A tyrosine on a loop of the target, with an arginine beside it and a partly nonpolar sheet close by, marked the site for an 84-residue minibinder. The target was a DUF1801 domain-containing protein from a Chloroflexota bacterium. All structures and effects on binding were computed predictions, presumably reasonable but never measured.

Target sequence: MSQDWSGPFAMRKPKPTRHAPAEVDEYLAAQAPVFRQTLAQLRDIITRVAPDCTERVAYRIPIFRLRKDFVAISAAKRHIGFHTMSKAIPVAMKDELKAQRIWVSGTTFHIKPGSDLPVELIEIALRARLAELAG

Starting binder: SDEISEEELQRLAQEMEQKMLQEMEQAMAQNGGQLSDEQQAEILEKVYEKVLEMMEQQGGINEEQEDYFIMKLIDFIFDNIFSN

Here is the predicted structure of the unmutated complex.
């Protein structure tokens, strides 16, 4: 396979989680510009809502961690994944997700790259996930 | 190399998901079933990389099909293994 992208496969080895933002920087830098922009927005929202979380790349995607894995983000071929890591959150938010035309697979919101990011909906999901981890 | 059909891709993804579960269960059993969350995540990350390497050796898988596999496995992990 001849991809211009070789970065994700080169980052299989995890680095120290608390202070490894370079792995996430490299992941974002490897994406097409419109994907990178939306992922950067998600990263900013996540770290604003949970400033104590750490970042690392695992499963070849950015993972954000508190006392355990909190949320993750990913670049798929045609969408960005916002992974809540909770089946309950998409169910609880089904009306809001439908109103914003956000598709869900399992725990994951499918976000169209380059669209206006539904910031308030993402924040609601993040706070719901924080509440799960506090319990 | 020849590209595989969508039905074969879905079947292969299901087989890889089941293999991931089997490898994780086997690793848990080998460690007495007493692993910290960090130990479980580390083992799962290694199993995930092994499964991806097996998929990459399949042949007949293009870049879009590879992305499908990667996202499918990630969804499976978060939906079934670490989901609250």
């Amino acid at each position: 396979m001849s991809q211009d992208w070789s970065g994700p496969f080169a980052m299989r080895k995890p680095k120290p989680t608390r202070h490894a933002p370079a792995e996430v920087d490299e992941y974002l830098a490897a994406q097409a510009p419109v994907f990178r922009q939306t992922l950067a927005q998600l990263r900013d929202i996540i770290t604003r809502v949970a400033p104590d979380c750490t970042e690392r790349v695992a499963y070849r995607i950015p993972i954000f961690r508190l006392r355990k894995d909190f949320v993750a983000i990913s670049a798929a071929k045609r969408h960005i994944g916002f992974h809540t890591m909770s089946k309950a959150i998409p169910v609880a938010m089904k009306d809001e997700l439908k109103a914003q035309r956000i598709w869900v697979s399992g725990t994951t919101f499918h976000i169209k790259p380059g669209s206006d990011l539904p910031v308030e909906l993402i924040e609601i999901a993040l706070r719901a996930r924080l509440a799960e981890l506090a319990g | 190399s020849d590209e595989i059909s969508e039905e074969e891709l879905q079947r292969l993804a299901q087989e890889m998901e089941q293999k991931m579960l089997q490898e994780m269960e086997q690793a848990m059993a080998q460690n007495g079933g007493q692993l910290s969350d960090e130990q479980q995540a580390e083992i799962l990350e290694k199993v995930y990389e092994k499964v991806l390497e097996m998929m990459e050796q399949q042949g007949g898988i293009n870049e879009e099909q590879e992305d499908y596999f990667i996202m499918k496995l990630i969804d499976f992990i978060f939906d079934n293994i670490f989901s609250n």

At the start, Leu44, Glu45 and Tyr48 of the binder's second helix surrounded that tyrosine, target Tyr59, while binder Glu49, Leu52 and Glu56 met target Arg60. The third helix laid Ile74 and Phe78 against target Ile61 and His83 on the sheet.

Round 1 introduced E49R, I70A, F78W and S83N, and scored below the starting design. The variant could not be placed reliably on the target, so its contacts were unknown. Binder Glu49 had paired with target Arg60, and binder Phe78 had occupied a largely nonpolar patch; charge repulsion and crowding were both possible causes.

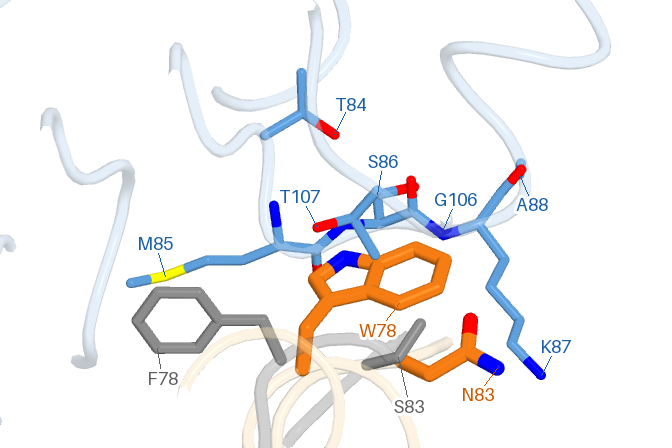
F78W and S83N, overlaid on the earlier pose near target Met85, Lys87 and Thr107, with old side chains gray, new ones orange and target residues blue. Here and below, any dashes link polar atoms that lie close in one sampled model; the text goes by what most predictions agree on, which may be fewer bonds.

With A41E and Y48F in round 2, predicted affinity increased greatly, and this became the working design. Binder Ala41 had only grazed target Tyr59, whereas the glutamate formed salt bridges to target Arg18 and Arg65, despite lying near target Asp69. Binder Phe48 stayed against target Tyr59 without the former hydrogen bond. The new charge pairs may have helped, although the pose shifted and neither substitution was tested alone.

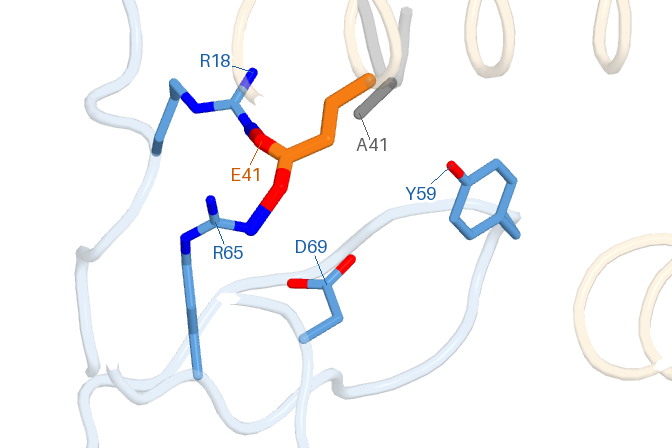
A41E with target Arg18, Tyr59, Arg65 and Asp69.

Round 3 paired F48V with I74H, and predicted affinity decreased. Binder His74 kept the contact with target Ile61, reached target His83 and hydrogen-bonded to the target's Tyr59 backbone. Binder Val48 still touched that tyrosine, but binder Phe78 left it as the pose moved. Thinner aromatic packing may have outweighed the added bond.

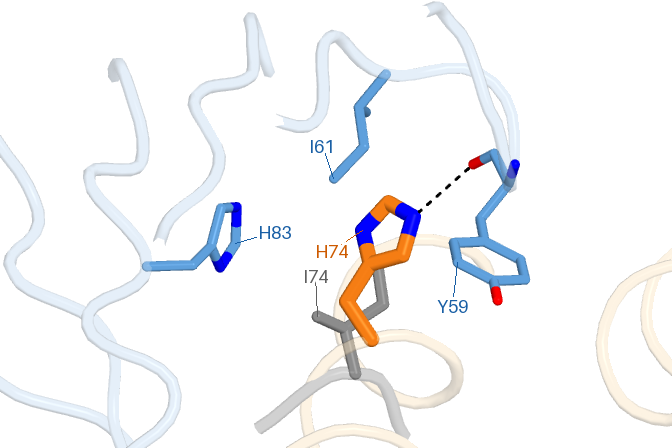
I74H with target Tyr59, Ile61 and His83.

D67K and D75T, in round 4, scored about level with the working design. Binder Asp67 had rested on target Ala76 and Lys77, and binder Asp75 had hydrogen-bonded to target Ser105 and Thr108. Neither replacement held a lasting contact. New contacts from the second helix to target Lys68 and Asp69 perhaps compensated.

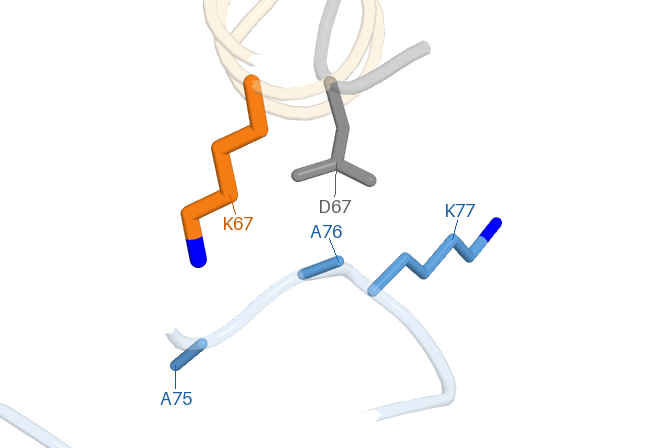
D67K with target Ala75, Ala76 and Lys77.

In round 5, D37W and F48I scored below the working design. Binder Trp37 lay on target Arg56 and Arg65, where the aspartate had made little contact of any kind, and binder Ile48 remained on target Tyr59. The pose and its salt bridges rearranged. As in round 3, a branched aliphatic residue may have been a poor substitute for the ring at binder position 48.

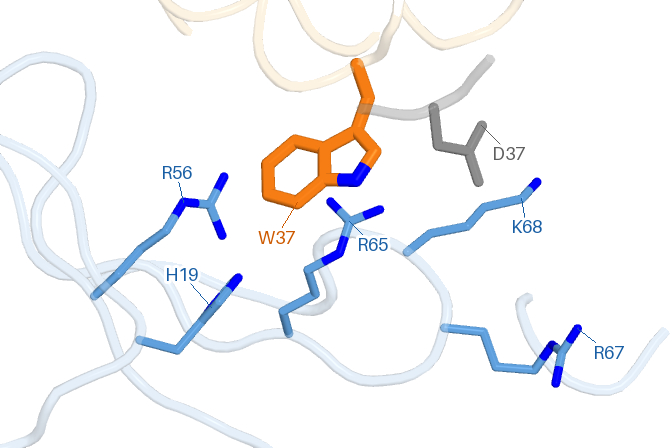
D37W with target Arg56, Arg65, Arg67 and Lys68.

Round 6 brought L52I and K72R, which increased predicted affinity and were carried forward. Binder Ile52 leaned on target Arg60 just as leucine had, and neither lysine nor arginine at binder position 72 consistently reached the target. The contacts did not explain the gain.

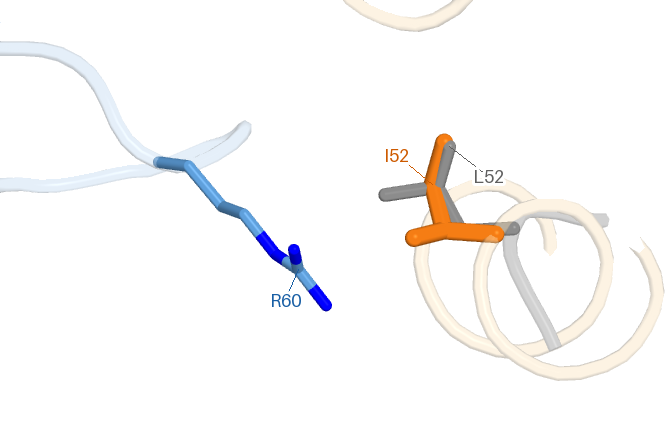
L52I with target Arg60.

Round 7 combined E38Q, E41A, D67Y and D79Q, and scored far below the working design. Binder Ala41 gave up the salt bridge to target Arg65, while binder Tyr67 exchanged a bond to the target's Lys77 backbone for one to target His110. The glutamines changed little locally. The shifted binder also lost salt bridges to target Arg60, Lys77 and Arg78, suggesting that removing so much negative charge suited this basic surface poorly.

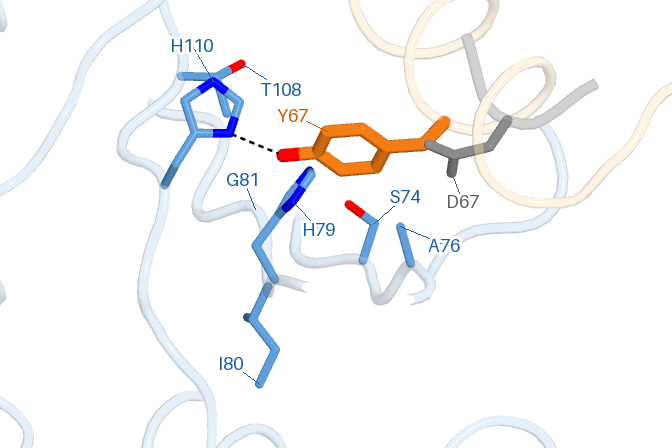
D67Y near target Ala76, His79, Gly81 and His110, with the old binder overlaid on the new pose.

After E45N, I70T, D79L and F82A in round 8, predicted affinity was essentially unchanged, and none was kept. Binder Asn45 traded a salt bridge with target Arg56 for a hydrogen bond to the target's Tyr59 backbone. Binder Glu41 took over that arginine, possibly balancing the exchange. Binder Leu79 added contact with target Thr107, while binder positions 70 and 82 remained peripheral.

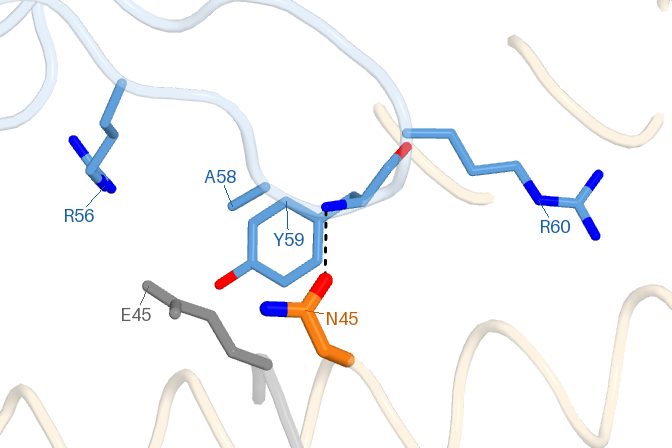
E45N with target Arg56, Ala58, Tyr59 and Arg60.

Round 9 tested E45D and I74L; predicted affinity decreased sharply. The shorter binder Asp45 bonded to the target's Tyr59 backbone but lost both its packing on that residue and the salt bridge to target Arg56. Binder Leu74 touched target His83 as well as Ile61 in an altered pose. A charge held so near the loop may have been costly, though the leucine could also have been responsible.

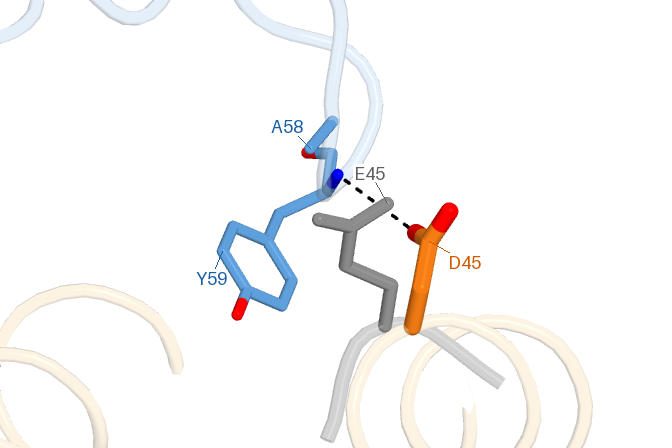
E45D near target Ala58 and Tyr59, with the old binder overlaid on the new pose.

E45Q and I81V scored on a par with the working design in round 10 and were not retained. Binder Gln45 kept the packing on target Ala58 and Tyr59 without the salt bridge to target Arg56, which therefore seemed dispensable. Binder position 81 had no persistent contact before or after.

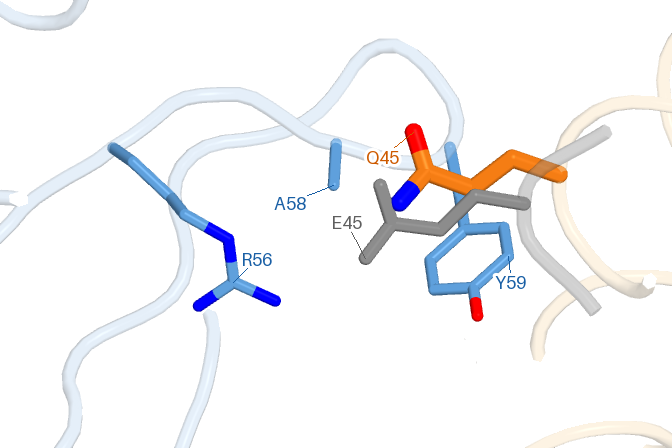
E45Q with target Arg56, Ala58 and Tyr59.

In round 11, E49D and D67V decreased predicted affinity. Binder Asp49, a methylene shorter than glutamate, no longer paired with target Arg60. Binder Val67 touched target Ala76 but could not keep the side-chain hydrogen bond to the target's Lys77 backbone, and nearby salt bridges to target Lys77 and Arg78 disappeared. Losses on either helix could have accounted for the decline.

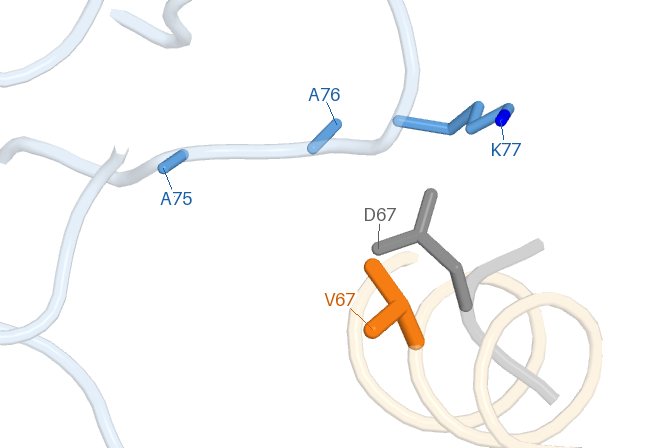
D67V with target Ala75, Ala76 and Lys77.

The round 12 variant, carrying E41Y and D75S, scored below the working design. Binder Tyr41 lay against target Arg65 and bonded to the target's Asp69 backbone, but lacked the glutamate's salt bridge. Binder Ser75 lost the hydrogen bonds to target Ser105 and Thr108. Since round 4 had tolerated that loss, the missing charge at binder position 41 seemed the likelier cause.

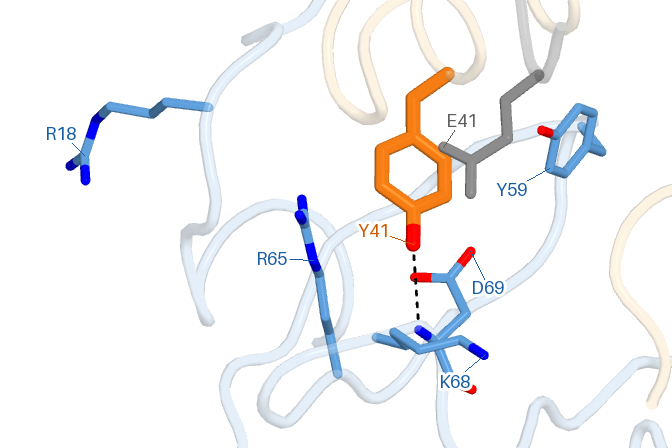
E41Y with target Arg18, Tyr59, Arg65 and Asp69.

Round 13 made F48Y and E49S, and predicted affinity decreased steeply. Binder Tyr48 stayed on target Tyr59 but left target Arg60, which binder Ser49 merely brushed where glutamate had formed a salt bridge. The pose moved too. Loosening both holds on this arginine was a plausible explanation.

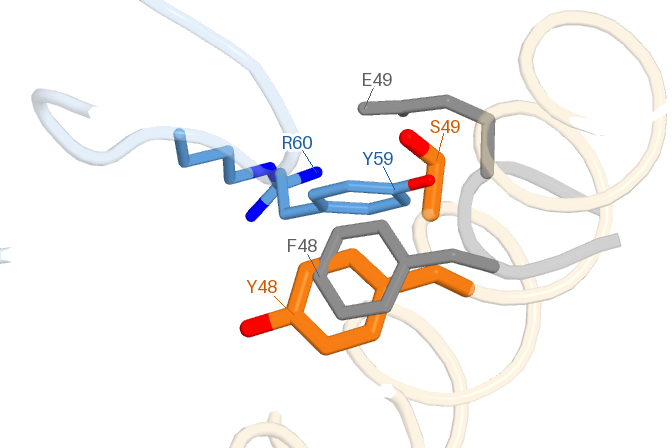
F48Y and E49S with target Tyr59 and Arg60.

In round 14, E45N, M71D, I74H and F82A scored above the working design and replaced it. Binder Asn45 and His74 each gained a hydrogen bond to the target's Tyr59 backbone, and target Arg56 passed from binder position 45 to Glu41 as the pose shifted. Binder Met71 had rested on target Ser74 and Ala76; the aspartate instead hydrogen-bonded to target His79 and His110, suitable partners for a carboxylate. Binder position 82 stayed marginal. Only M71D had not appeared in an earlier round, but its effect could not be separated from that of the combination.

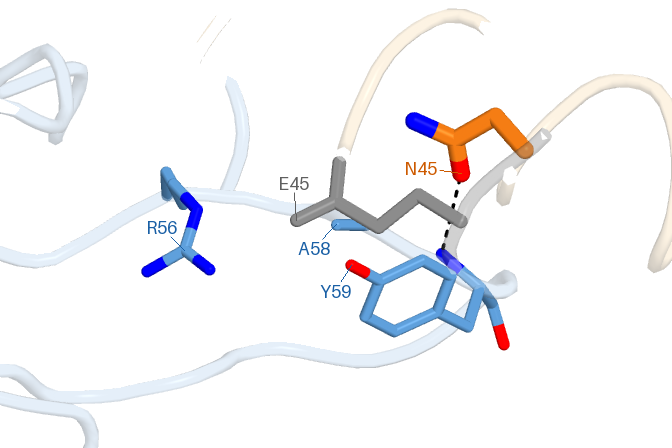
E45N with target Arg56, Ala58 and Tyr59.

E38R, L44A, F48Y and F78M followed in round 15 and scored far below the new working design. Binder Phe78 had spanned target Tyr59, Ile61, Ile63, Ala72 and Met85, whereas methionine reached only target His83 and Met85. Binder Ala44 and Tyr48 kept their partners, and binder Arg38 found no stable one. Vacating much of the nonpolar patch probably contributed.

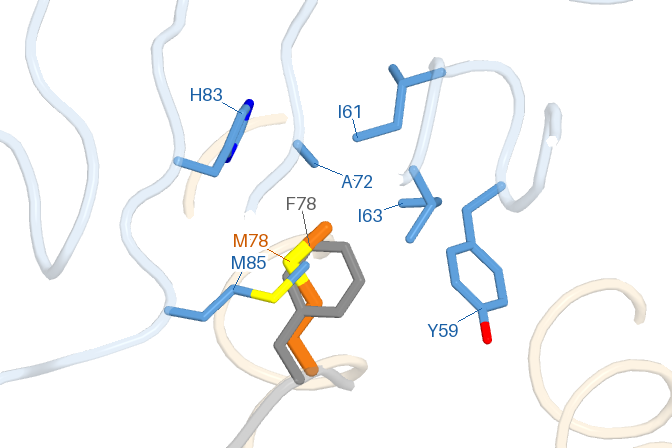
F78M with target Tyr59, Ile61, Ile63, Ala72, His83 and Met85.

Round 16 applied N45I, F48M, H74F and F78W, with a large decrease in predicted affinity. Binder Ile45 and Phe74 still packed against the target but could not supply the hydrogen bonds to its Tyr59 backbone. Binder Met48 lost its hold on the target, and binder Trp78 stayed on the sheet while leaving target Tyr59. Every substitution removed an interaction with that tyrosine, so the cost may have been shared.

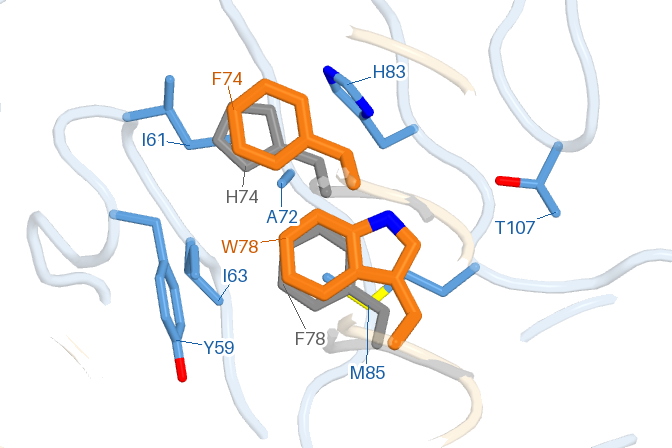
F78W and H74F with target Tyr59, Ile61, Ile63, His83 and Met85.

In round 17, E38Y and D75N left predicted affinity about the same and were not adopted. Binder Asn75 kept the aspartate's hydrogen bonds to target Thr107 and added others to target Ser105 and Thr108, suggesting that charge was unnecessary there. Binder Tyr38 lost only the glutamate's faint contact with target Lys15 and Pro16.

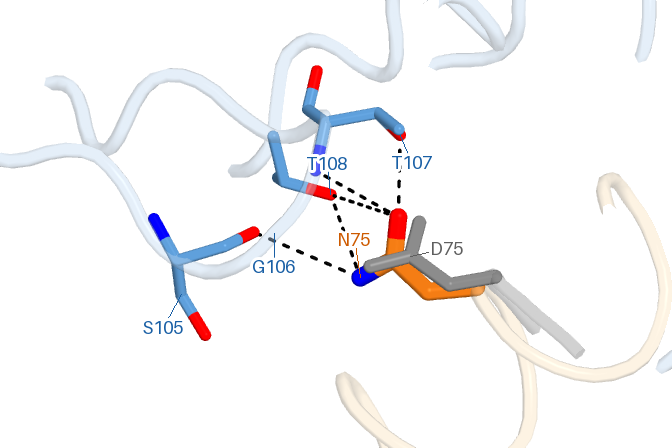
D75N with target Ser105, Gly106, Thr107 and Thr108.

The best design overall came from round 14 and carried A41E, E45N, Y48F, L52I, M71D, K72R, I74H and F82A. It scored far above the start, and its interface was predicted with confidence.

Final binder: SDEISEEELQRLAQEMEQKMLQEMEQAMAQNGGQLSDEQQEEILNKVFEKVIEMMEQQGGINEEQEDYFIDRLHDFIFDNIASN

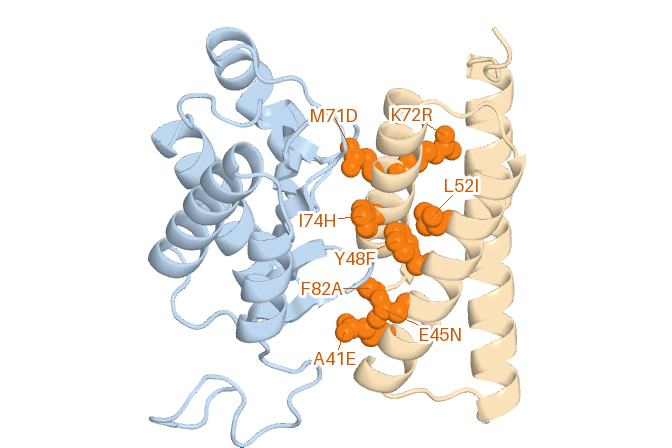
The final complex, with the target pale blue, the binder pale orange and side chains that differ from the start as orange spheres.

The predictions favored a binder that enclosed target Tyr59 between two helices. Binder Leu44, Phe48, Ile77 and Phe78 supplied the packing, with Phe78 also covering the nonpolar patch on the sheet, while binder Asn45 and His74 hydrogen-bonded to the tyrosine's backbone. These polar residues were part of a gain only when introduced together, alongside binder Ala82 and an aspartate at position 71 facing target His79 and His110.

Around this core, the predictions favored acidic side chains with enough reach for the target's basic rim: binder Glu41 for target Arg18 and Arg56, and binder Glu49 for target Arg60. Binder Glu63, Glu66 and Asp67 met the target's Lys77 and Arg78 loop, although Asp67 was once replaced without evident cost. Neutral amides were acceptable at binder positions 45 and 75. The changes to avoid, all judged from combined substitutions, were replacing binder Phe48 or Phe78, even with another aromatic residue, removing the charge of Glu41, and shortening, neutralizing or reversing the charge of Glu49.